Designing a minibinder for a phospholipid transport protein

A surface that mixes hydrocarbon with polar groups poses a chemical problem: a binder must cover the oily parts without stripping water from charges and hydroxyls that it cannot pair with. The target here, a phospholipid transport system transporter-binding protein from Nitrosomonadaceae, has such a site, with valines, leucines and a tyrosine set among serines and charged residues on a largely helical face. All structures and effects on binding described here come from calculation, not from experiment.

The target sequence is: MTEDAAKLVLREGGELSVEGSITINNVVAMVGQGIALFDCDDMVIDLTRVTEVDSSAVSMLLEWQREAGRRNCPVRFANIPLNLRSLVQLYGLSELMHVV

The starting binder, a helical protein of 93 residues, is: MKKIEKLLKELEKKEKKRDPKSYKKAFKVFKKKGGAKGLFFFINLMFIMSREYEEDRKILIEILEELKNSEYFKKFSKNEQKELKKILKILKQ

Structure prediction before any mutation:
């Protein structure tokens, strides 16, 4: 098995940890699972444990922000790893991301 | 560069309409103003956005098939071409 199973872990205090690989193979399921966990309180999404990504991971972060905004339930991203940050920069989205 | 940010605002307006022509217009805007990189990003975003709406999935399939068969397809990197083909395969399942 070369792909890590992605998962969302909701911590005490309401922080959401994203763990594993985020690629076109699983990104649609991950988007839906994350939205189901949104709360009307501010939510921090911790990306420390994200491992492998492709360009769809950037689109996931953006869709989460857009949906959070539509629900008036803001999210902020923490600890964006270098591989994902590089993709965010490649698409010119750095200033659009809501980070901690 | 703020080009993608402006394109996203255009997409949000078109998303409210839920009109097939609006997505094709967004495709043309991303192609013209974002080039291959912007268009690749748009396709990835539309792949995610189409998750709940079969009509949007059908439009994306149409866009990808036309793009795959065009001379423009060569402007994508090999990795991007591979990802676009994989998206199309997933959409057709």
């Amino acid at each position: 098995m070369t792909e890590d199973a992605a998962k969302l872990v909701l911590r005490e205090g309401g922080e959401l940890s994203v763990e594993g690989s985020i690629t076109i193979n699983n990104v649609v399921a991950m988007v839906g699972q994350g939205i189901a966990l949104f709360d009307c309180d501010d939510m921090v999404i911790d990306l420390t444990r994200v491992t492998e990504v492709d360009s769809s991971a950037v689109s996931m972060l953006l869709e989460w922000q857009r949906e959070a905004g539509r629900r008036n339930c803001p999210v902020r991203f923490a600890n964006i790893p270098l591989n994902l940050r590089s993709l965010v920069q490649l698409y010119g989205l750095s200033e659009l991301m809501h980070v901690v | 560069m703020k080009k993608i940010e402006k394109l996203l605002k255009e997409l949000e307006k078109k998303e409210k309409k839920r009109d097939p022509k609006s997505y094709k217009k967004a495709f043309k805007v991303f192609k013209k103003k974002g080039g291959a990189k912007g268009l690749f990003f748009f396709i990835n975003l539309m792949f995610i956005m189409s998750r709940e709406y079969e009509e949007d999935r059908k439009i994306l399939i149409e866009i990808l098939e036309e793009l795959k068969n065009s001379e423009y397809f060569k402007k994508f990197s090999k990795n991007e071409q591979k990802e676009l083909k994989k998206i199309l395969k997933i959409l057709k399942q």

Each design makes one substitution in the working design, meaning the best binder so far. Substituted residues always belong to the binder.

The first substitution is Glu5→Lys in helix 1, where the glutamate rests against target Leu96. Predicted binding is essentially unchanged, so the starting sequence remains the working design. The lysine keeps that contact and adds a salt bridge to target Glu95, but such a pair may only repay the cost of taking its charges out of water.

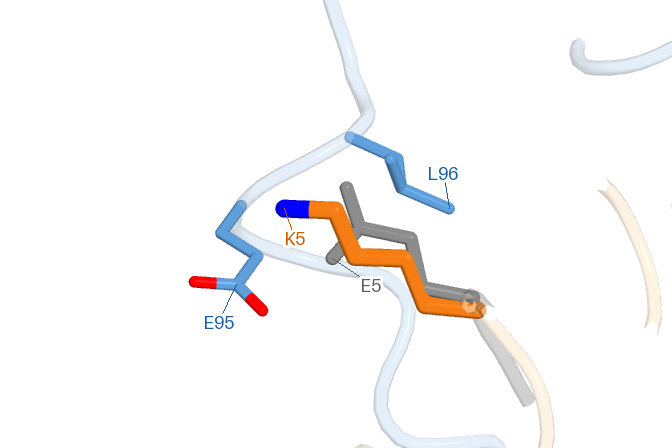
Glu5→Lys, with the old side chain in gray, the new one in orange, and target Glu95 and Leu96 in blue. Only one of the repeated predictions is pictured each time, with dashes for its possible hydrogen bonds; the discussion ignores those that don't recur across predictions.

Met49→Gln changes a helix 3 residue that grazes target Glu63 and Arg66. The result is a poorer predicted binder and is set aside. No reliable bound arrangement emerges, and methionine's light contacts do not explain the loss.

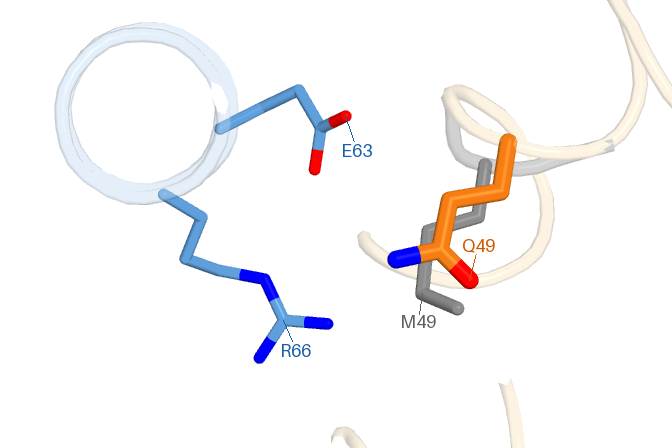
Met49→Gln beside target Glu63 and Arg66.

In helix 1, Leu8→Glu replaces a side chain lying against target Leu62. The calculation strongly disfavors it, and leucine stays. The variant cannot be placed with confidence, plausibly because a carboxylate is costly to bury against hydrocarbon.

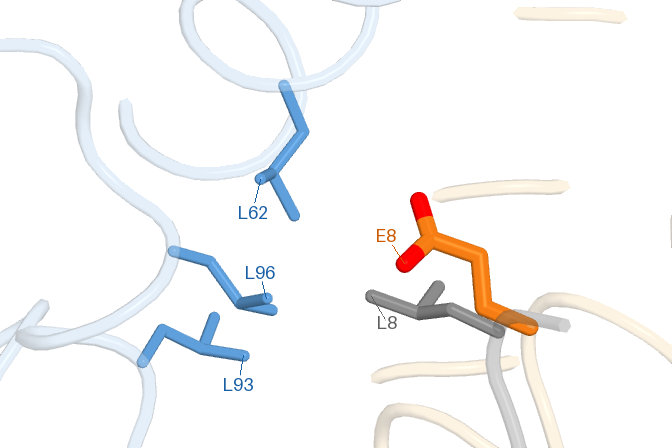
Leu8→Glu with target Leu62, Leu93 and Leu96.

Ile48→Trp enlarges a helix 3 residue nestled among target Val27, Val31, Ser59 and Glu63. This design is expected to be a much weaker binder and is dropped. Its position on the target is uncertain; the indole ring is probably too large for the space.

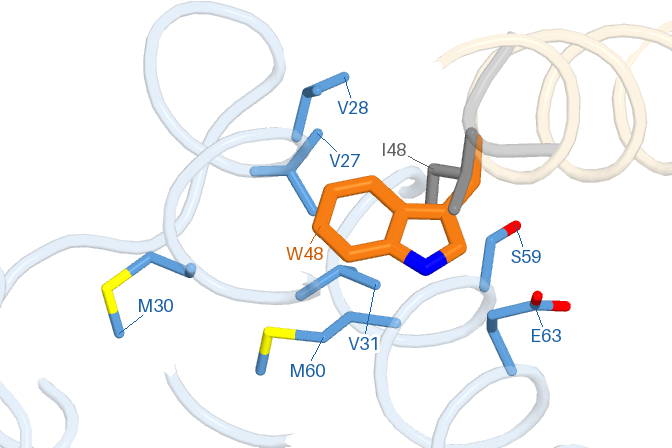
Ile48→Trp laid onto the earlier design's pose, among target residues including Val27, Val31, Ser59 and Glu63.

Arg51→Tyr alters a residue one turn along, which covers target Val28 and Val31 and forms a salt bridge with Glu63. It is disfavored by the calculation, so arginine remains. There is no dependable model of the new contacts, but a neutral ring cannot supply the charge pairing, which may account for the loss.

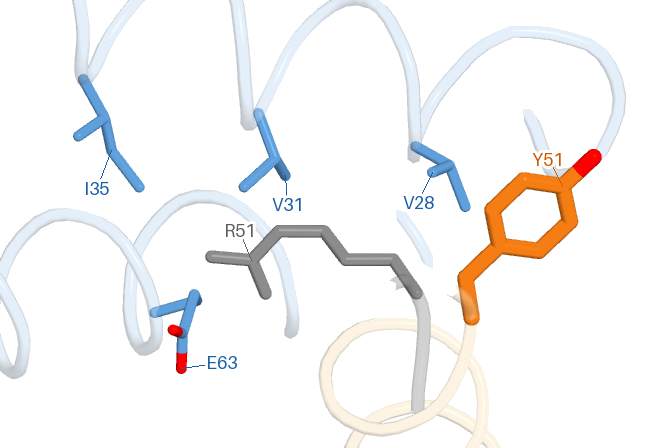
Arg51→Tyr with target Val28, Val31, Ile35 and Glu63.

Ile4→Thr, in helix 1, changes a residue that only brushes target Tyr91 and Leu93. Threonine gives a poorer predicted binder and is not kept. The complex is poorly defined, though the result suggests that even this marginal contact suits a nonpolar side chain.

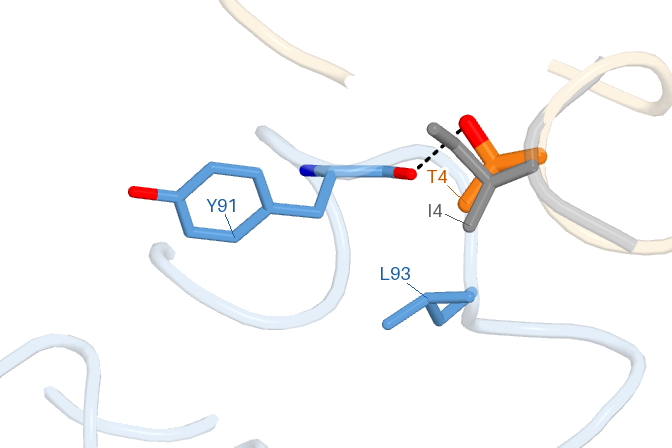
Ile4→Thr near target Tyr91 and Leu93.

Lys2→Ser shortens a residue in the binder's opening loop that forms a salt bridge with target Glu95. The calculation favors it, and it becomes the working design. Serine sits against target Gly92 and hydrogen-bonds to its backbone, while binder Glu5 gains contacts with target Gly92, Leu93 and the backbone of Glu95. Binder Leu8 eases off target Leu62, and binder Glu12 and Glu15 lose their salt bridges to target Arg66. A close fit to the backbone appears to be worth more than those interactions.

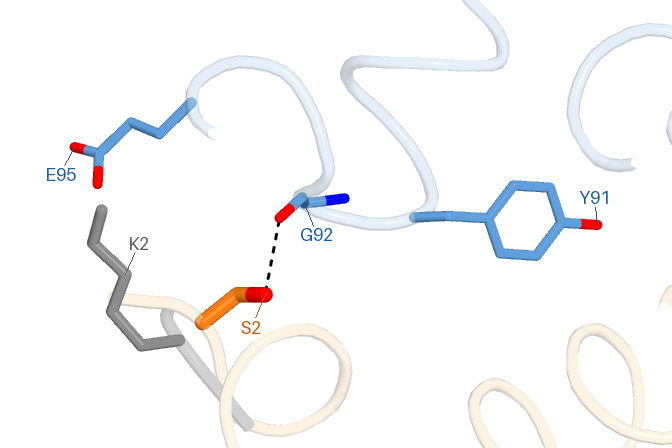
Lys2→Ser with target Tyr91, Gly92 and Glu95.

Met49→Gln is now made alongside Ser2, with the methionine just reaching target Glu63. A weaker binder is expected, and methionine is retained. The glutamine hydrogen-bonds to Glu63, but hydrogen bonds disappear between binder Glu5 and the target Leu96 backbone and between binder Lys86 and target Asn25. The local gain may come at the expense of the wider fit.

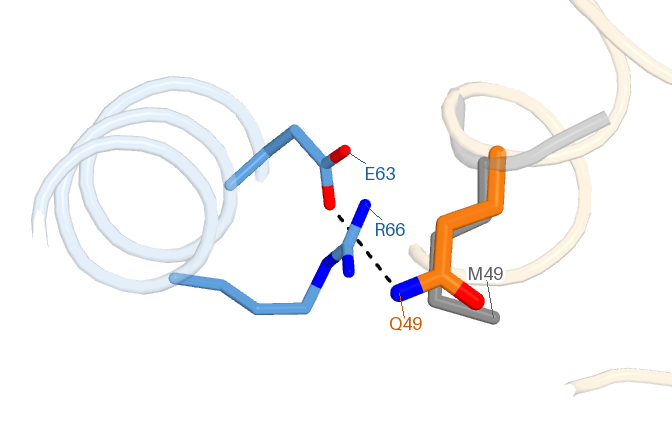
Met49→Gln shown with target Glu63 and Arg66.

Arg51→Ser trims the side chain that spans target Val28 and Val31 and pairs with Glu63. This is a poorer predicted binder and goes no further. Serine touches only Val28. Binder Glu12 regains its salt bridge to target Arg66, but that apparently cannot replace arginine's reach and charge.

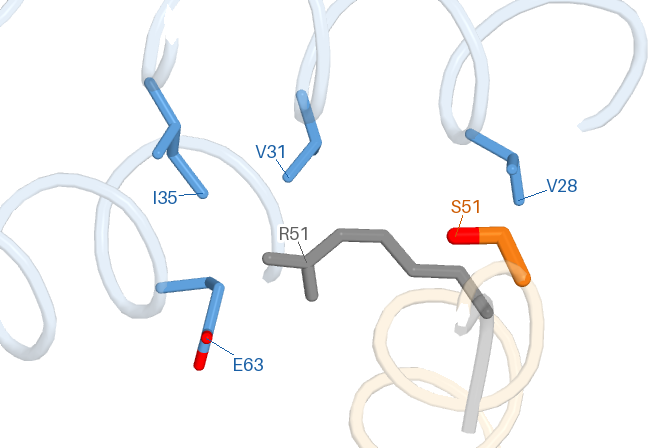
Arg51→Ser with target Val28, Val31, Ile35 and Glu63.

Lys37→Met changes a helix 3 residue that lies along target Leu90 and Tyr91 and hydrogen-bonds to the Leu90 backbone. It is strongly disfavored by the calculation, and lysine stays. Methionine preserves the packing but cannot donate the hydrogen bond, which points to lysine's ammonium group as the important feature.

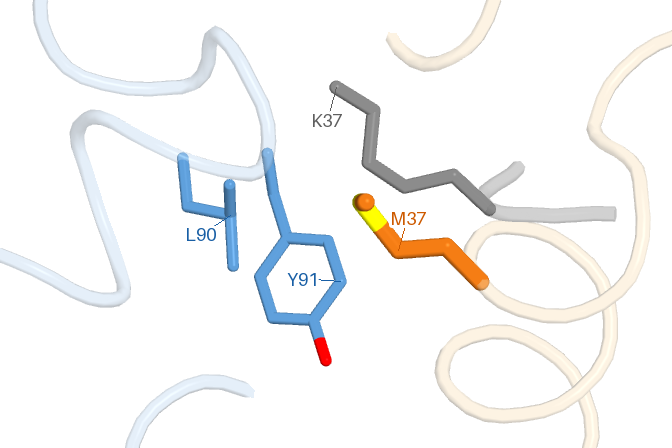
Lys37→Met against target Leu90 and Tyr91.

Asn44→Ala removes an amide in helix 3 that lightly touches target Ile24, Ser55, Ser56 and Ser59. The variant is expected to be a far weaker binder and is discarded. It has no trustworthy bound structure. Asparagine may complement the cluster of serines, although its sparse contacts would not suggest so large an effect.

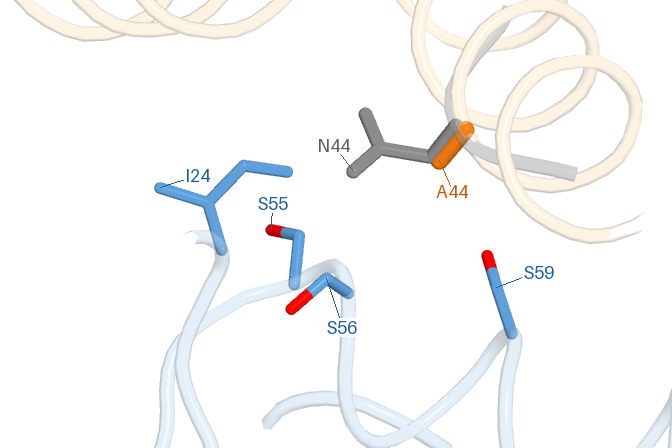
Asn44→Ala laid onto the earlier design's pose, with target Ile24, Ser55, Ser56 and Ser59.

Ile48→Val takes one carbon from the residue now contacting target Val27, Val31, Ser59, Met60 and Glu63. This better predicted binder becomes the working design. Valine keeps all those neighbors except Met60, and binder Phe47 gains contact with target Val27. Together with the tryptophan result, this suggests a tight space where a smaller branched residue lets the helix settle.

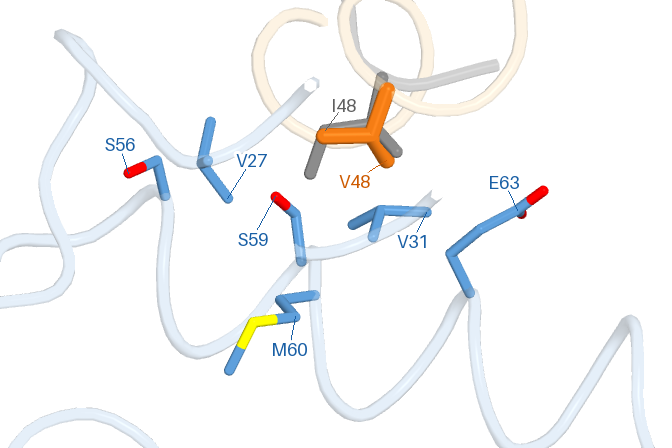
Ile48→Val among target Val27, Val31, Ser56, Ser59, Met60 and Glu63.

Glu5→Lys returns in a new setting: the glutamate now touches target Leu96, hydrogen-bonds to its backbone and lies against the like-charged Glu95. The calculation strongly disfavors the substitution, so glutamate remains. Lysine makes a salt bridge with Glu95 but gives up the packing and the hydrogen bond. In the starting design there was no such bond to lose, which may be why the same substitution was neutral there.

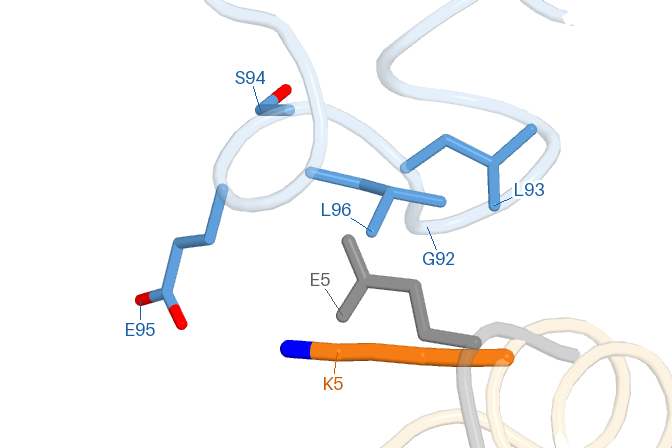
Glu5→Lys beside the target stretch from Gly92 to Leu96.

Leu45→Asn puts an amide where leucine, in helix 3, meets target Ser59. The design is expected to be a weaker binder and is not adopted. Asparagine hydrogen-bonds to target Ser59 and Arg66, but these bonds probably fail to repay its lost hydration and the removal of nonpolar surface.

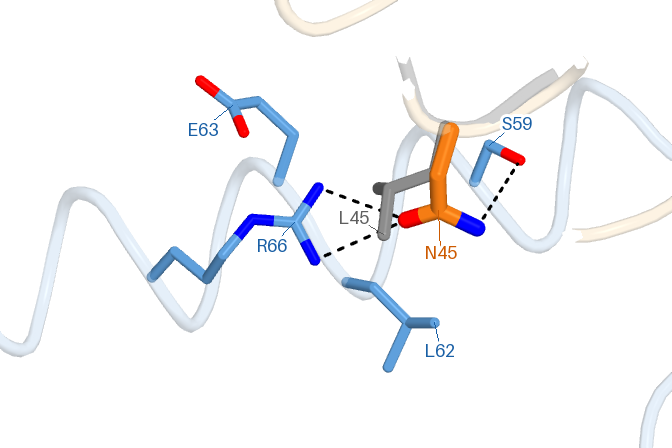
Leu45→Asn with target Ser59, Leu62, Glu63 and Arg66.

Leu8→Val shrinks a residue that by now only skims target Leu62, Leu93 and Leu96. The calculation has no clear preference, and leucine is kept. Valine rests on Leu96, as does binder Lys9. Given the glutamate result, nonpolar character seems to matter more here than exact shape.

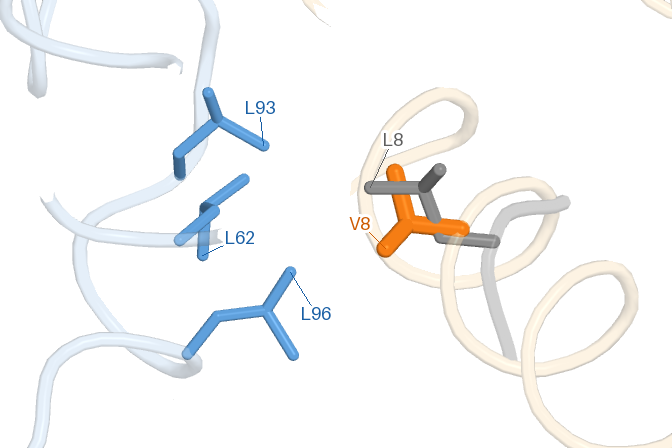
Leu8→Val with target Leu62, Leu93 and Leu96.

Glu83→Gln neutralizes a helix 6 residue close to target Asp54. The substitution is favored by the calculation and carried forward. Glutamine lies against target Ile24, binder Asn44 meets target Ser56, and binder Arg51 adds a salt bridge to target Glu67, though binder Ile4 and Phe41 lose some packing. Relief of repulsion between negative charges is the likely cause.

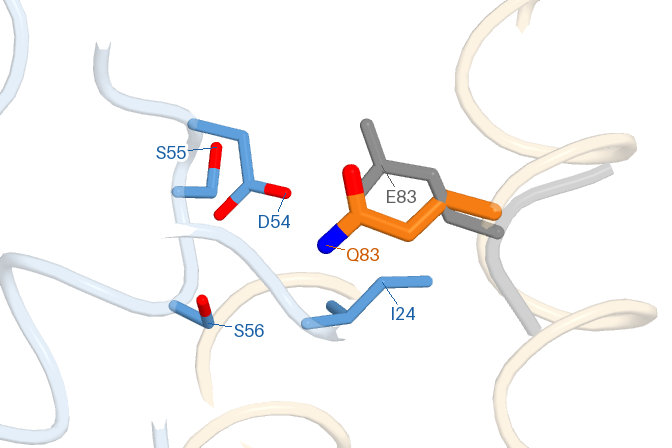
Glu83→Gln with target Ile24, Asp54, Ser55 and Ser56.

Arg51→Asn replaces the arginine that now lies across target Val31 and pairs with both Glu63 and Glu67. A much poorer predicted binder results, and arginine stays. Asparagine reaches only target Val28, and binder Val48 loses contact with target Val31 and Glu63. As with tyrosine and serine, the missing feature seems to be a long, positively charged side chain.

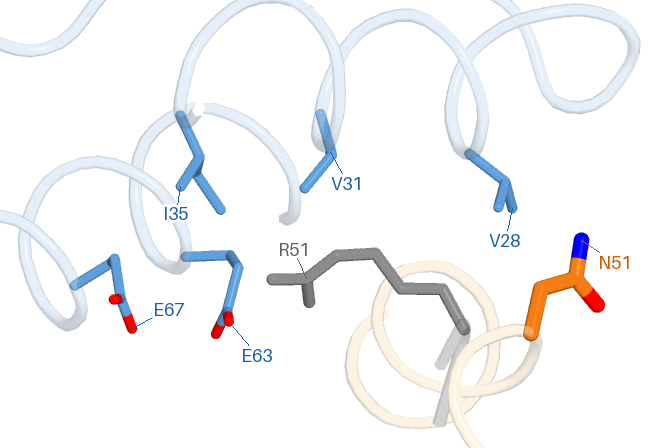
Arg51→Asn with target Val28, Val31, Ile35, Glu63 and Glu67.

The best design overall carries Lys2→Ser, Ile48→Val and Glu83→Gln. It is a far better predicted binder than the starting sequence, and its interface is modelled with confidence.

Its sequence is: MSKIEKLLKELEKKEKKRDPKSYKKAFKVFKKKGGAKGLFFFINLMFVMSREYEEDRKILIEILEELKNSEYFKKFSKNEQKQLKKILKILKQ

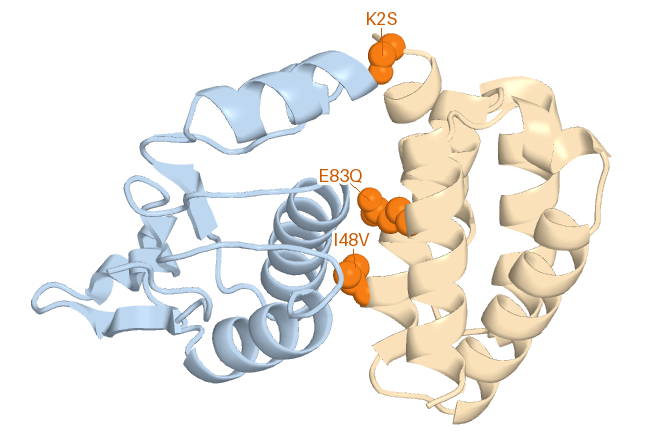
The final complex, with the target in pale blue, the binder in pale orange and the side chains that differ from the start as orange spheres.

For this target, the predictions favor an interface carried by binder helix 3. Its Phe41 covers target Leu62, Tyr91 and Leu93, and its Phe47 covers target Ile24, Val27 and Val28, although neither phenylalanine was varied. Along that helix they favor a compact branched residue at 48, nonpolar side chains at 45 and 49, asparagine at 44 facing the target's serines, lysine at 37 to reach the backbone of target Leu90, and arginine at 51 to pair with target Glu63 and Glu67.

On the binder's flanks, they favor serine at 2 against target Gly92, glutamate over lysine at 5 in the later setting, nonpolar residues at 4 and 8, and a neutral amide at 83 near target Asp54. They argue against bulk at 48, negative charge at 8 or 83, and giving up nonpolar packing or a hydrogen bond to the target's backbone merely to gain a new polar contact between side chains.